The starting design is a 63-residue minibinder, a helix followed by four strands, modelled against a methionyl-tRNA formyltransferase sequence from Bacillaceae.

Target: MKKIIFMGTPDFAVPVLERLIEEGYHIDLVVTQPDRPRGRKKILSPPPVKVAAEKYSIPVFQPEKIKDNYQEIEERNPDLIVTAAFGQLLPKGLLDIPVYGCINVHASLLPHLRGGAPIHYALLKGHKKQGYRLCIWRKDWMQEM

Starting binder: DILEKISEILLELVKENKFASVTMEWTDKNGKTLEVTMEKSDKILIIRYKANDDEEIVEIIEV

Predicted complex (target, then binder):
Amino acid sequence: MKKIIFMGTPDFAVPVLERLIEEGYHIDLVVTQPDRPRGRKKILSPPPVKVAAEKYSIPVFQPEKIKDNYQEIEERNPDLIVTAAFGQLLPKGLLDIPVYGCINVHASLLPHLRGGAPIHYALLKGHKKQGYRLCIWRKDWMQEM
Amino acid sequence: DILEKISEILLELVKENKFASVTMEWTDKNGKTLEVTMEKSDKILIIRYKANDDEEIVEIIEV
């Protein structure tokens, strides 16, 4: 079973975490920002990703500066790191730990155009091109996963 | 493979309207990269793949 460490902080990272869990992936550790004062009363509040991790009984790690403190990640020997708006830059030493590399997920609630260029309508009337996906997943372009 | 499975999971989130778009960026320790962008517009899914500095591949799927 592959070990995943998930790193994320805000609300929109929560669906990514929860779907990985639902699909049966082993999330060994959740890394998120420290609890921060929020609202008018400045009450320390957990990040949404922490709340989600605790719901699934996943250990949580909240470093102030992950570049100075990632021993726990080394000790867990993750196979993959998945980040979704964690909010701190990951040092090279940390990025090199997982055998399968690192995935960063960026999501938006607003649609956008690729580089400002619209997709041609003629492509929309074409047939589904399953072969493009199959080509990208062939290992000819990617060393070992 | 893990990258394909994770990109399929993210695509399902887009199909379910959890997000309007999602970009998955993968990097290994050797500096290899893969970028997959998934976007839904009405009943059309637009998926863009870019490995390293190679030319982007576009897939359009009706849903």
């Amino acid at each position: 079973m592959k070990k995943i460490i998930f790193m994320g902080t805000p609300d929109f990272a929560v669906p990514v975490l929860e779907r990985l869990i639902e699909e049966g992936y082993h999330i060994d550790l959740v890394v998120t920002q420290p609890d921060r004062p929020r609202g008018r009363k400045k009450i320390l509040s957990p990040p949404p990703v922490k709340v989600a991790a605790e719901k699934y009984s996943i250990p949580v790690f909240q470093p102030e500066k992950i570049k100075d403190n990632y021993q726990e990640i080394e000790e867990r020997n993750p196979d993959l790191i998945v980040t979704a708006a964690f909010g701190q830059l990951l040092p090279k030493g940390l990025l090199d730990i997982p055998v399968y590399g690192c995935i960063n997920v960026h999501a938006s609630l607003l649609p956008h155009l690729r580089g400002g260029a619209p997709i041609h309508y003629a492509l929309l009337k074409g047939h589904k091109k399953q072969g493009y996906r199959l080509c990208i997943w062939r290992k000819d372009w990617m060393q070992e996963m | 493979d893990i990258l394909e499975k994770i990109s399929e999971i993210l695509l399902e989130l887009v199909k379910e309207n959890k997000f309007a778009s999602v970009t998955m960026e993968w990097t290994d320790k050797n500096g290899k990269t893969l970028e997959v962008t998934m976007e839904k517009s009405d009943k059309i899914l637009i998926i863009r793949y870019k490995a390293n500095d190679d030319e982007e591949i576009v897939e359009i799927i009706e849903v």

The binder's first strand pairs with the target's backbone from Cys102 to Ser108. Its helix lies over the target's Val16, Ile103 and Val105, and its later strands reach the target's Trp137 and Trp141. All structures and binding changes here come from a prediction model, not from measurement. Each variant carries swaps in the parent sequence, the best binder so far.

## Variant 1: Leu3Met and Ser7Trp

In the binder's helix, Leu3 rests on the target's Ile103, Met142 and Met145, and Ser7 on its Trp137. If we introduce Leu3Met and Ser7Trp, does predicted binding go down?

Result: Yes, it drops sharply. Met3 keeps only Ile103, while Trp7 still meets Trp137. The bulky indole may crowd this end of the helix, though either swap could be responsible.

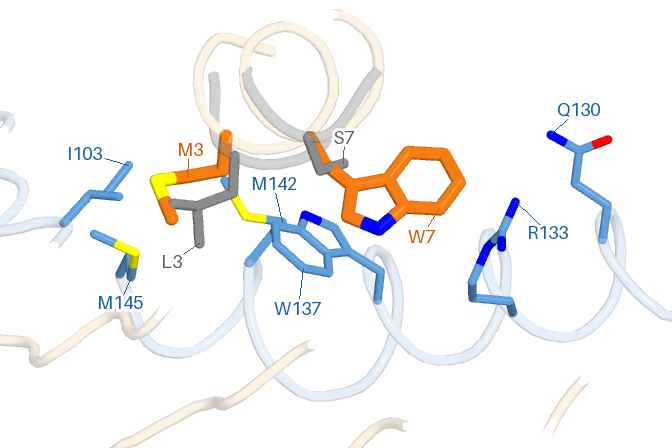
Leu3Met and Ser7Trp near the target's Ile103, Trp137 and Met142, with old side chains gray, new ones orange and target residues blue. The close-ups each come from a single predicted structure, whose polar contacts are dashed; the discussion ignores those that don't recur across predictions.

## Variant 2: Ile9Met and Leu10Arg

Further along the helix, Ile9 touches the target's Arg19, Glu23 and Tyr25, and Leu10 its Val16 and Val105. Do Ile9Met and Leu10Arg weaken predicted binding?

Result: Yes, greatly. The model finds no reliable placement for this binder, so its contacts are unknown. Burying arginine's charge against two valines is a plausible cause.

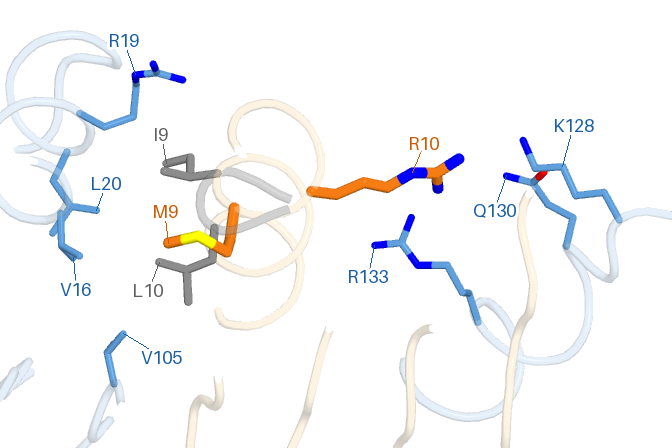
Ile9Met and Leu10Arg laid onto the parent's pose, near the target's Val16, Arg19 and Val105.

## Variant 3: Glu4Met and Glu39Thr

Helix residue Glu4 leans on the target's Trp137. Glu39, in the second strand, touches the target's His112 and hydrogen-bonds to its backbone. Up, down or flat: predicted binding after Glu4Met and Glu39Thr?

Result: Flat. Met4 moves to the target's Arg138 and Met142, and Thr39 keeps the hydrogen bond. Neither glutamate's charge appears essential.

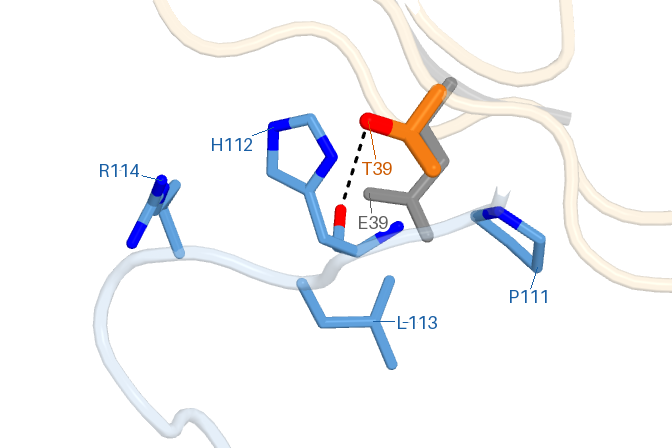
Glu39Thr beside the target's Pro111, His112 and Leu113.

## Variant 4: Asp1Glu and Lys32Phe

Neither Asp1, at the binder's tip, nor Lys32, in its second strand, has a steady target contact. Do Asp1Glu and Lys32Phe impair modelled binding?

Result: Yes, severely. The binder shifts position, yet neither new residue gains a lasting partner. The contacts do not explain the loss.

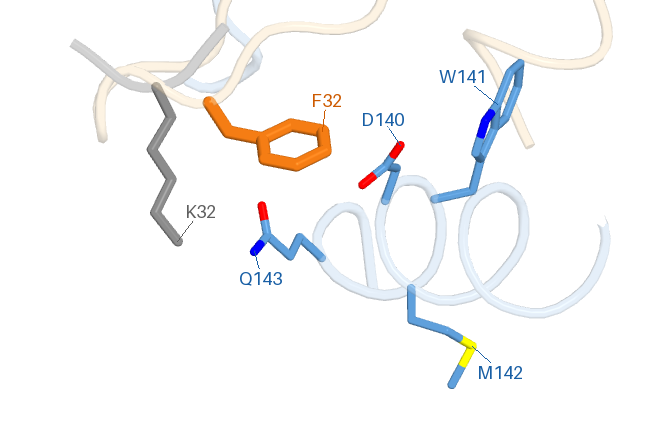
Lys32Phe near the target's Asp140, Trp141 and Met142.

## Variant 5: Glu4Leu and Glu16Lys

Glu4 touches the target's Trp137, while Glu16, late in the helix, forms a salt bridge with the target's Arg19. Is predicted binding preserved with Glu4Leu and Glu16Lys?

Result: No, it is much reduced. Leu4 meets the target's Arg138, Lys16 has no steady partner, and the binder shifts, taking Leu10 and Leu13 off the target's Val16. Replacing an attractive charge with a repulsive one near Arg19 probably contributes.

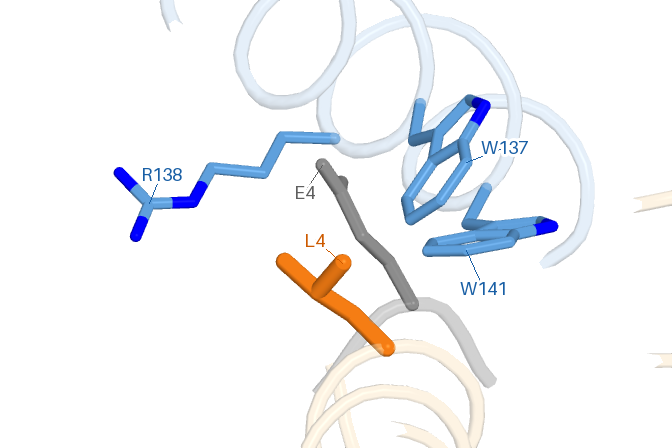
Glu4Leu beside the target's Trp137, Arg138 and Trp141.

## Variant 6: Glu4Arg and Ile6Leu

Near Glu4 and its partner, the target's Trp137, the binder's Ile6 sits on the target's Ile103. If we introduce Glu4Arg and Ile6Leu, is binding expected to fall?

Result: Yes, steeply. Arg4 only grazes the target's Met142. Leu6 keeps Ile103 and adds the target's Leu20, but the binder's Ser7, Ile9 and Leu13 all lose contacts. Either the reversed charge or the altered branching may unsettle the helix.

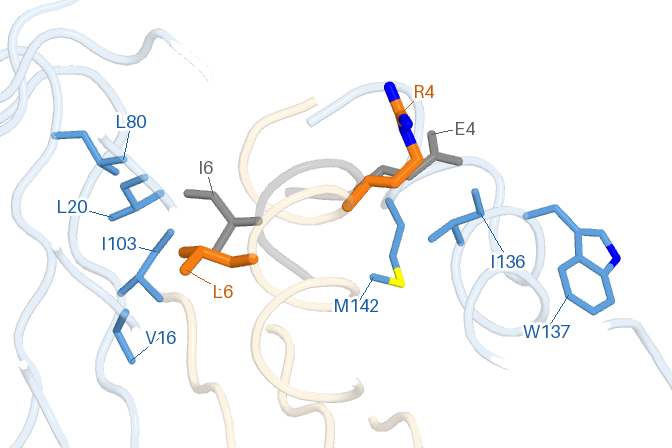
Ile6Leu and Glu4Arg near the target's Leu20, Ile103, Trp137 and Met142.

## Variant 7: Leu13Lys and Glu39Asp

Helix residue Leu13 covers the target's Pro15, Val16 and Arg19, and Glu39 bonds to the target's His112 backbone. Do Leu13Lys and Glu39Asp weaken computed binding?

Result: Yes, by a wide margin. The pose changes and Lys13 retains only Pro15, while Asp39 keeps the hydrogen bond and touches the target's Leu113. Lysine is the likelier culprit, bringing positive charge onto a nonpolar patch beside an arginine.

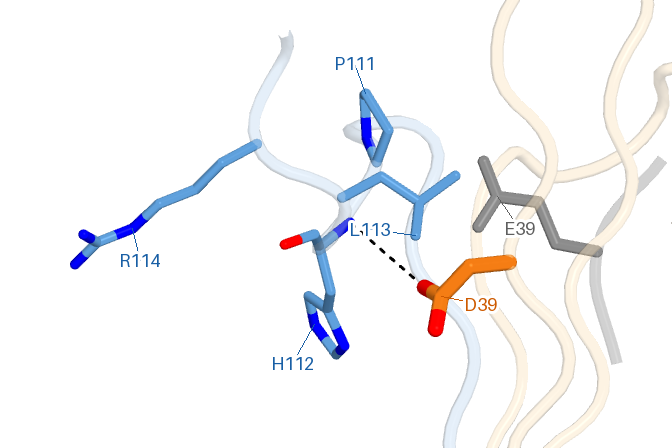
Glu39Asp beside the target's His112, Leu113 and Arg114.

## Variant 8: Glu4Met and Ile57Lys

Glu4 lies against the target's Trp137, and Ile57, in the fourth strand, against its Trp141. Does predicted binding rise, fall or stay flat after Glu4Met and Ile57Lys?

Result: It stays flat. Met4 reaches the target's Arg138 and Trp141, while Lys57 merely brushes its Asp140. Ile57's contact may be dispensable, or methionine may compensate.

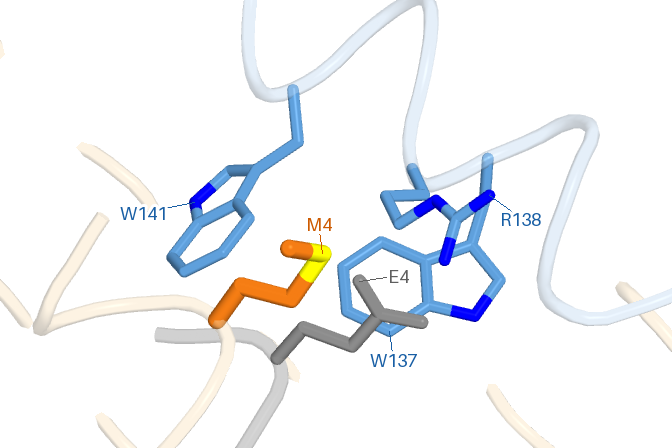
Glu4Met near the target's Trp137, Arg138 and Trp141.

## Variant 9: Leu34Ile and Glu59Ile

Second-strand Leu34 nestles against the target's Trp137 and Met142, and fourth-strand Glu59 touches its Arg133. Do Leu34Ile and Glu59Ile impair predicted binding?

Result: Yes, binding is impaired. The binder moves, leaving Ile34 on the target's Trp141 and Ile59 on its Ile136. Leucine's shape may fit better, or an acid may suit Arg133's neighbourhood.

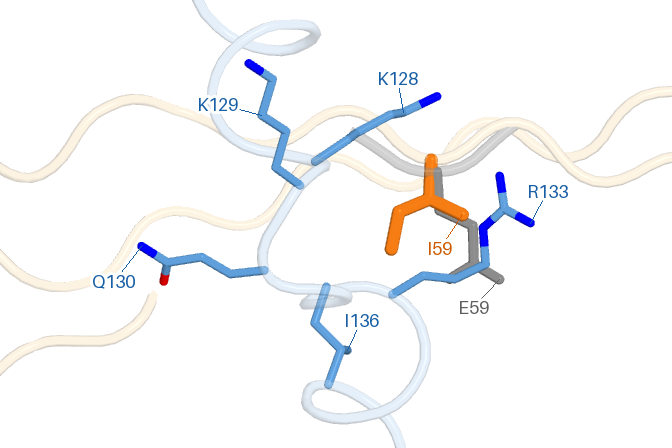
Glu59Ile near the target's Gln130, Arg133 and Ile136.

## Variant 10: Val22Phe and Glu39Lys

First-strand Val22 lightly touches the target's Val105, His106 and Ala107, while Glu39 bonds to its His112 backbone. Is modelled binding preserved with Val22Phe and Glu39Lys?

Result: No, it is greatly reduced. Phe22 presses on the target's Phe12, Val16 and Val105, Lys39 loses the hydrogen bond, and the pose shifts. The binder's Phe19 loses Val16, suggesting that the new ring competes for occupied space, though lysine may also hurt.

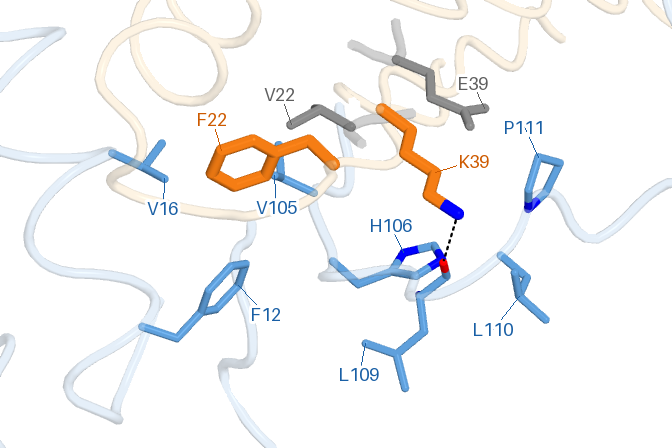
Val22Phe and Glu39Lys near the target's Phe12, Val16, Val105, Leu110 and Pro111.

## Variant 11: Phe19Tyr and Ile47Val

Phe19, in the loop after the helix, sits among the target's Phe12, Pro15, Val16 and Ala107. Third-strand Ile47 has no steady target contact. If we introduce Phe19Tyr and Ile47Val, does predicted binding go down?

Result: No, it goes up, and this becomes the parent sequence. Tyr19 keeps the ring's contacts and adds a hydrogen bond to the Phe12 backbone, presumably through its hydroxyl. That may explain the gain, although Val47, still without a partner, could act through the fold. The binder's Glu39 loses its bond to the target's His112, which therefore seems optional.

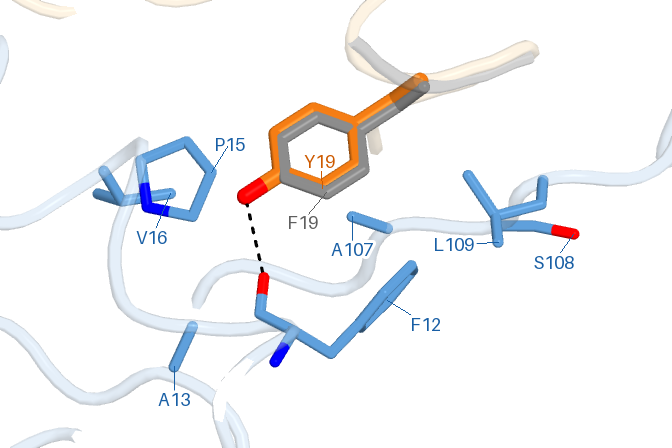
Phe19Tyr among the target's Phe12, Pro15, Val16 and Ala107.

## Variant 12: Asp1Ser and Ala51Ile

In the new parent sequence, Asp1 skims the target's Trp137 and Met142, and third-strand Ala51 touches its Trp141. Do Asp1Ser and Ala51Ile weaken predicted binding?

Result: No, it looks unaffected, and neither swap is kept. Ser1's contacts remain faint, while Ile51 adds the target's Ile136 and Lys139. Extra packing at this edge apparently buys little.

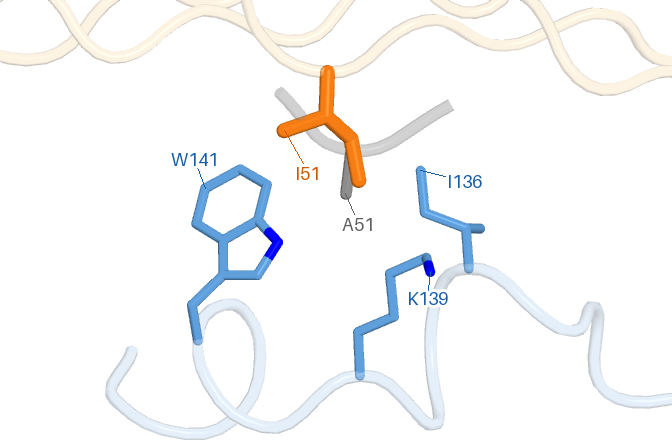
Ala51Ile beside the target's Ile136, Lys139 and Trp141.

## Variant 13: Leu3Pro and Asp54His

Leu3 now rests on the target's Ile103 and Trp137, while Asp54, in a binder loop, has no regular partner. Up, down or flat: computed binding after Leu3Pro and Asp54His?

Result: Flat. Pro3 keeps only Trp137, and His54 lies against the target's Trp141 and hydrogen-bonds to its backbone. Proline is often tolerated in a helix's first turn, and histidine may offset the lost packing.

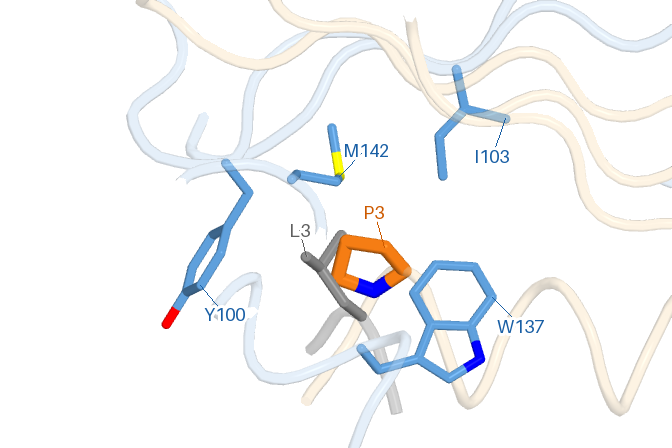
Leu3Pro near the target's Ile103, Trp137 and Met142.

## Variant 14: Asp1Ser and Lys29Arg

Asp1 grazes the target's Trp137 and Met142, and Lys29, in the loop after the first strand, just reaches its Asp96. Do Asp1Ser and Lys29Arg impair predicted binding?

Result: No, they improve it, and both enter the parent sequence. Ser1 settles on Met142 and Arg29 on Asp96. Arginine's broad, positive end plausibly suits that acidic residue. Asp1Ser brought no gain alongside Ala51Ile, which hints at Arg29 without isolating it.

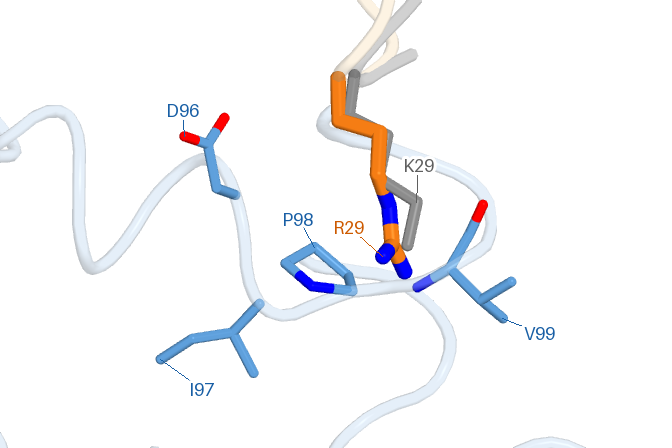
Lys29Arg near the target's Asp96, Ile97 and Pro98.

## Variant 15: Leu11Phe and Thr23Ile

Helix residue Leu11 makes no steady target contact, and first-strand Thr23 pairs backbone to backbone with the target's His106. Is predicted binding preserved with Leu11Phe and Thr23Ile?

Result: No, it falls heavily. Ile23 keeps the pairing and adds packing against the target's His106 and His112, while the binder's Arg29 leaves the target's Asp96. Phe11 finds no partner, so any harm it does is probably indirect, perhaps through the binder's own packing.

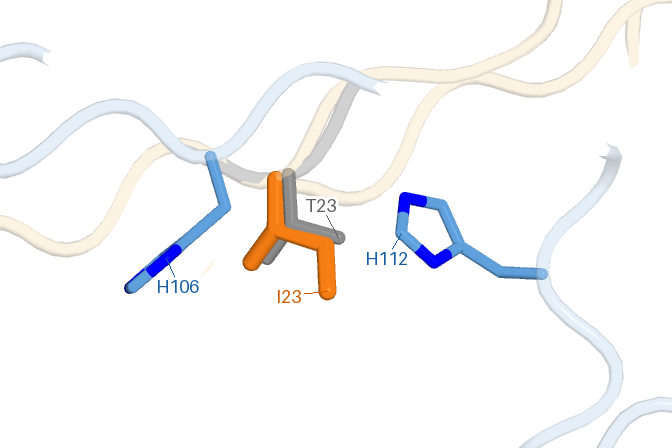
Thr23Ile beside the target's His106 and His112.

## Variant 16: Glu4Met and Thr23Ile

Glu4 still touches the target's Trp137, and Thr23 still pairs with its His106. If we introduce Glu4Met and Thr23Ile, does predicted binding go down?

Result: No, it holds steady, and the parent sequence stays. Met4 meets the target's Arg138, and Ile23 keeps the pairing while resting on His106. Isoleucine, branched like threonine, seems acceptable in this strand, which points to Leu11Phe in the previous loss.

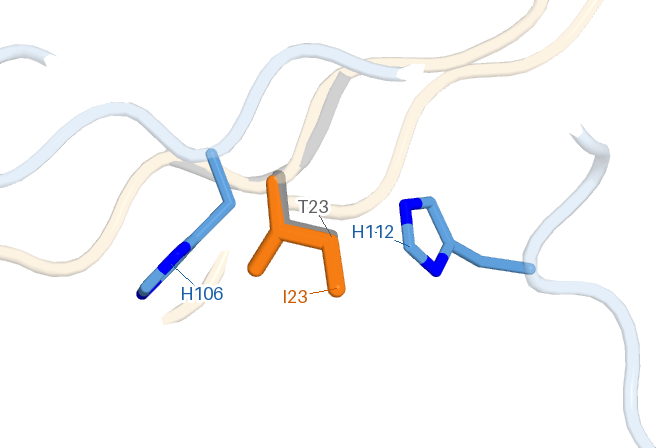
Thr23Ile with the target's His106 and His112.

## What the target wants

The best design is variant 14, carrying Asp1Ser, Phe19Tyr, Lys29Arg and Ile47Val. Its interface is modelled with confidence, and its predicted binding is far better than the starting design's.

Final binder: SILEKISEILLELVKENKYASVTMEWTDRNGKTLEVTMEKSDKILIVRYKANDDEEIVEIIEV

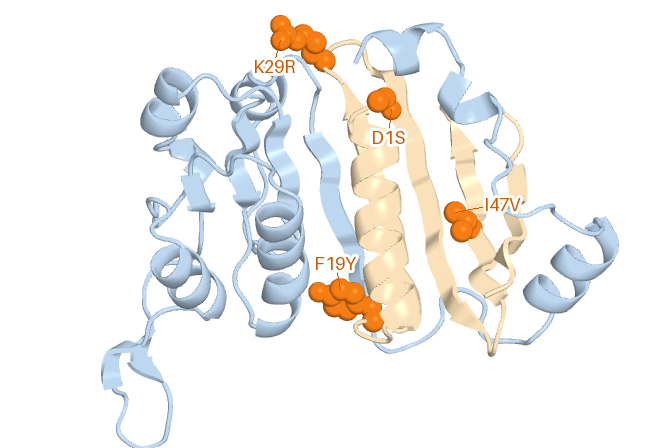
The final complex, with the target pale blue, the binder pale orange and side chains that differ from the start as orange spheres.

The predictions favor a binder whose strand, from Ala20 to Thr27, pairs with the target's Cys102 to Ser108. Above it, they favor aliphatic side chains: the binder's Ile6, Leu10 and Leu13 cover the target's Ile103, Val105 and Val16, and its Leu34 meets the target's Trp137 and Met142.

Around this core, the favored binder has tyrosine at 19 to pack and hydrogen-bond at the target's Phe12, an acid at 16 facing the target's Arg19, and arginine at 29 facing its Asp96. Binder positions 3, 4, 23, 39, 51 and 57 accept some substitutions.

Because every variant pairs two swaps, the cautions are inferences. The predictions argue against positive charge at binder positions 10, 13 and 16, and against large rings at 7, 11, 22 and 32, even where the original side chain hardly meets the target.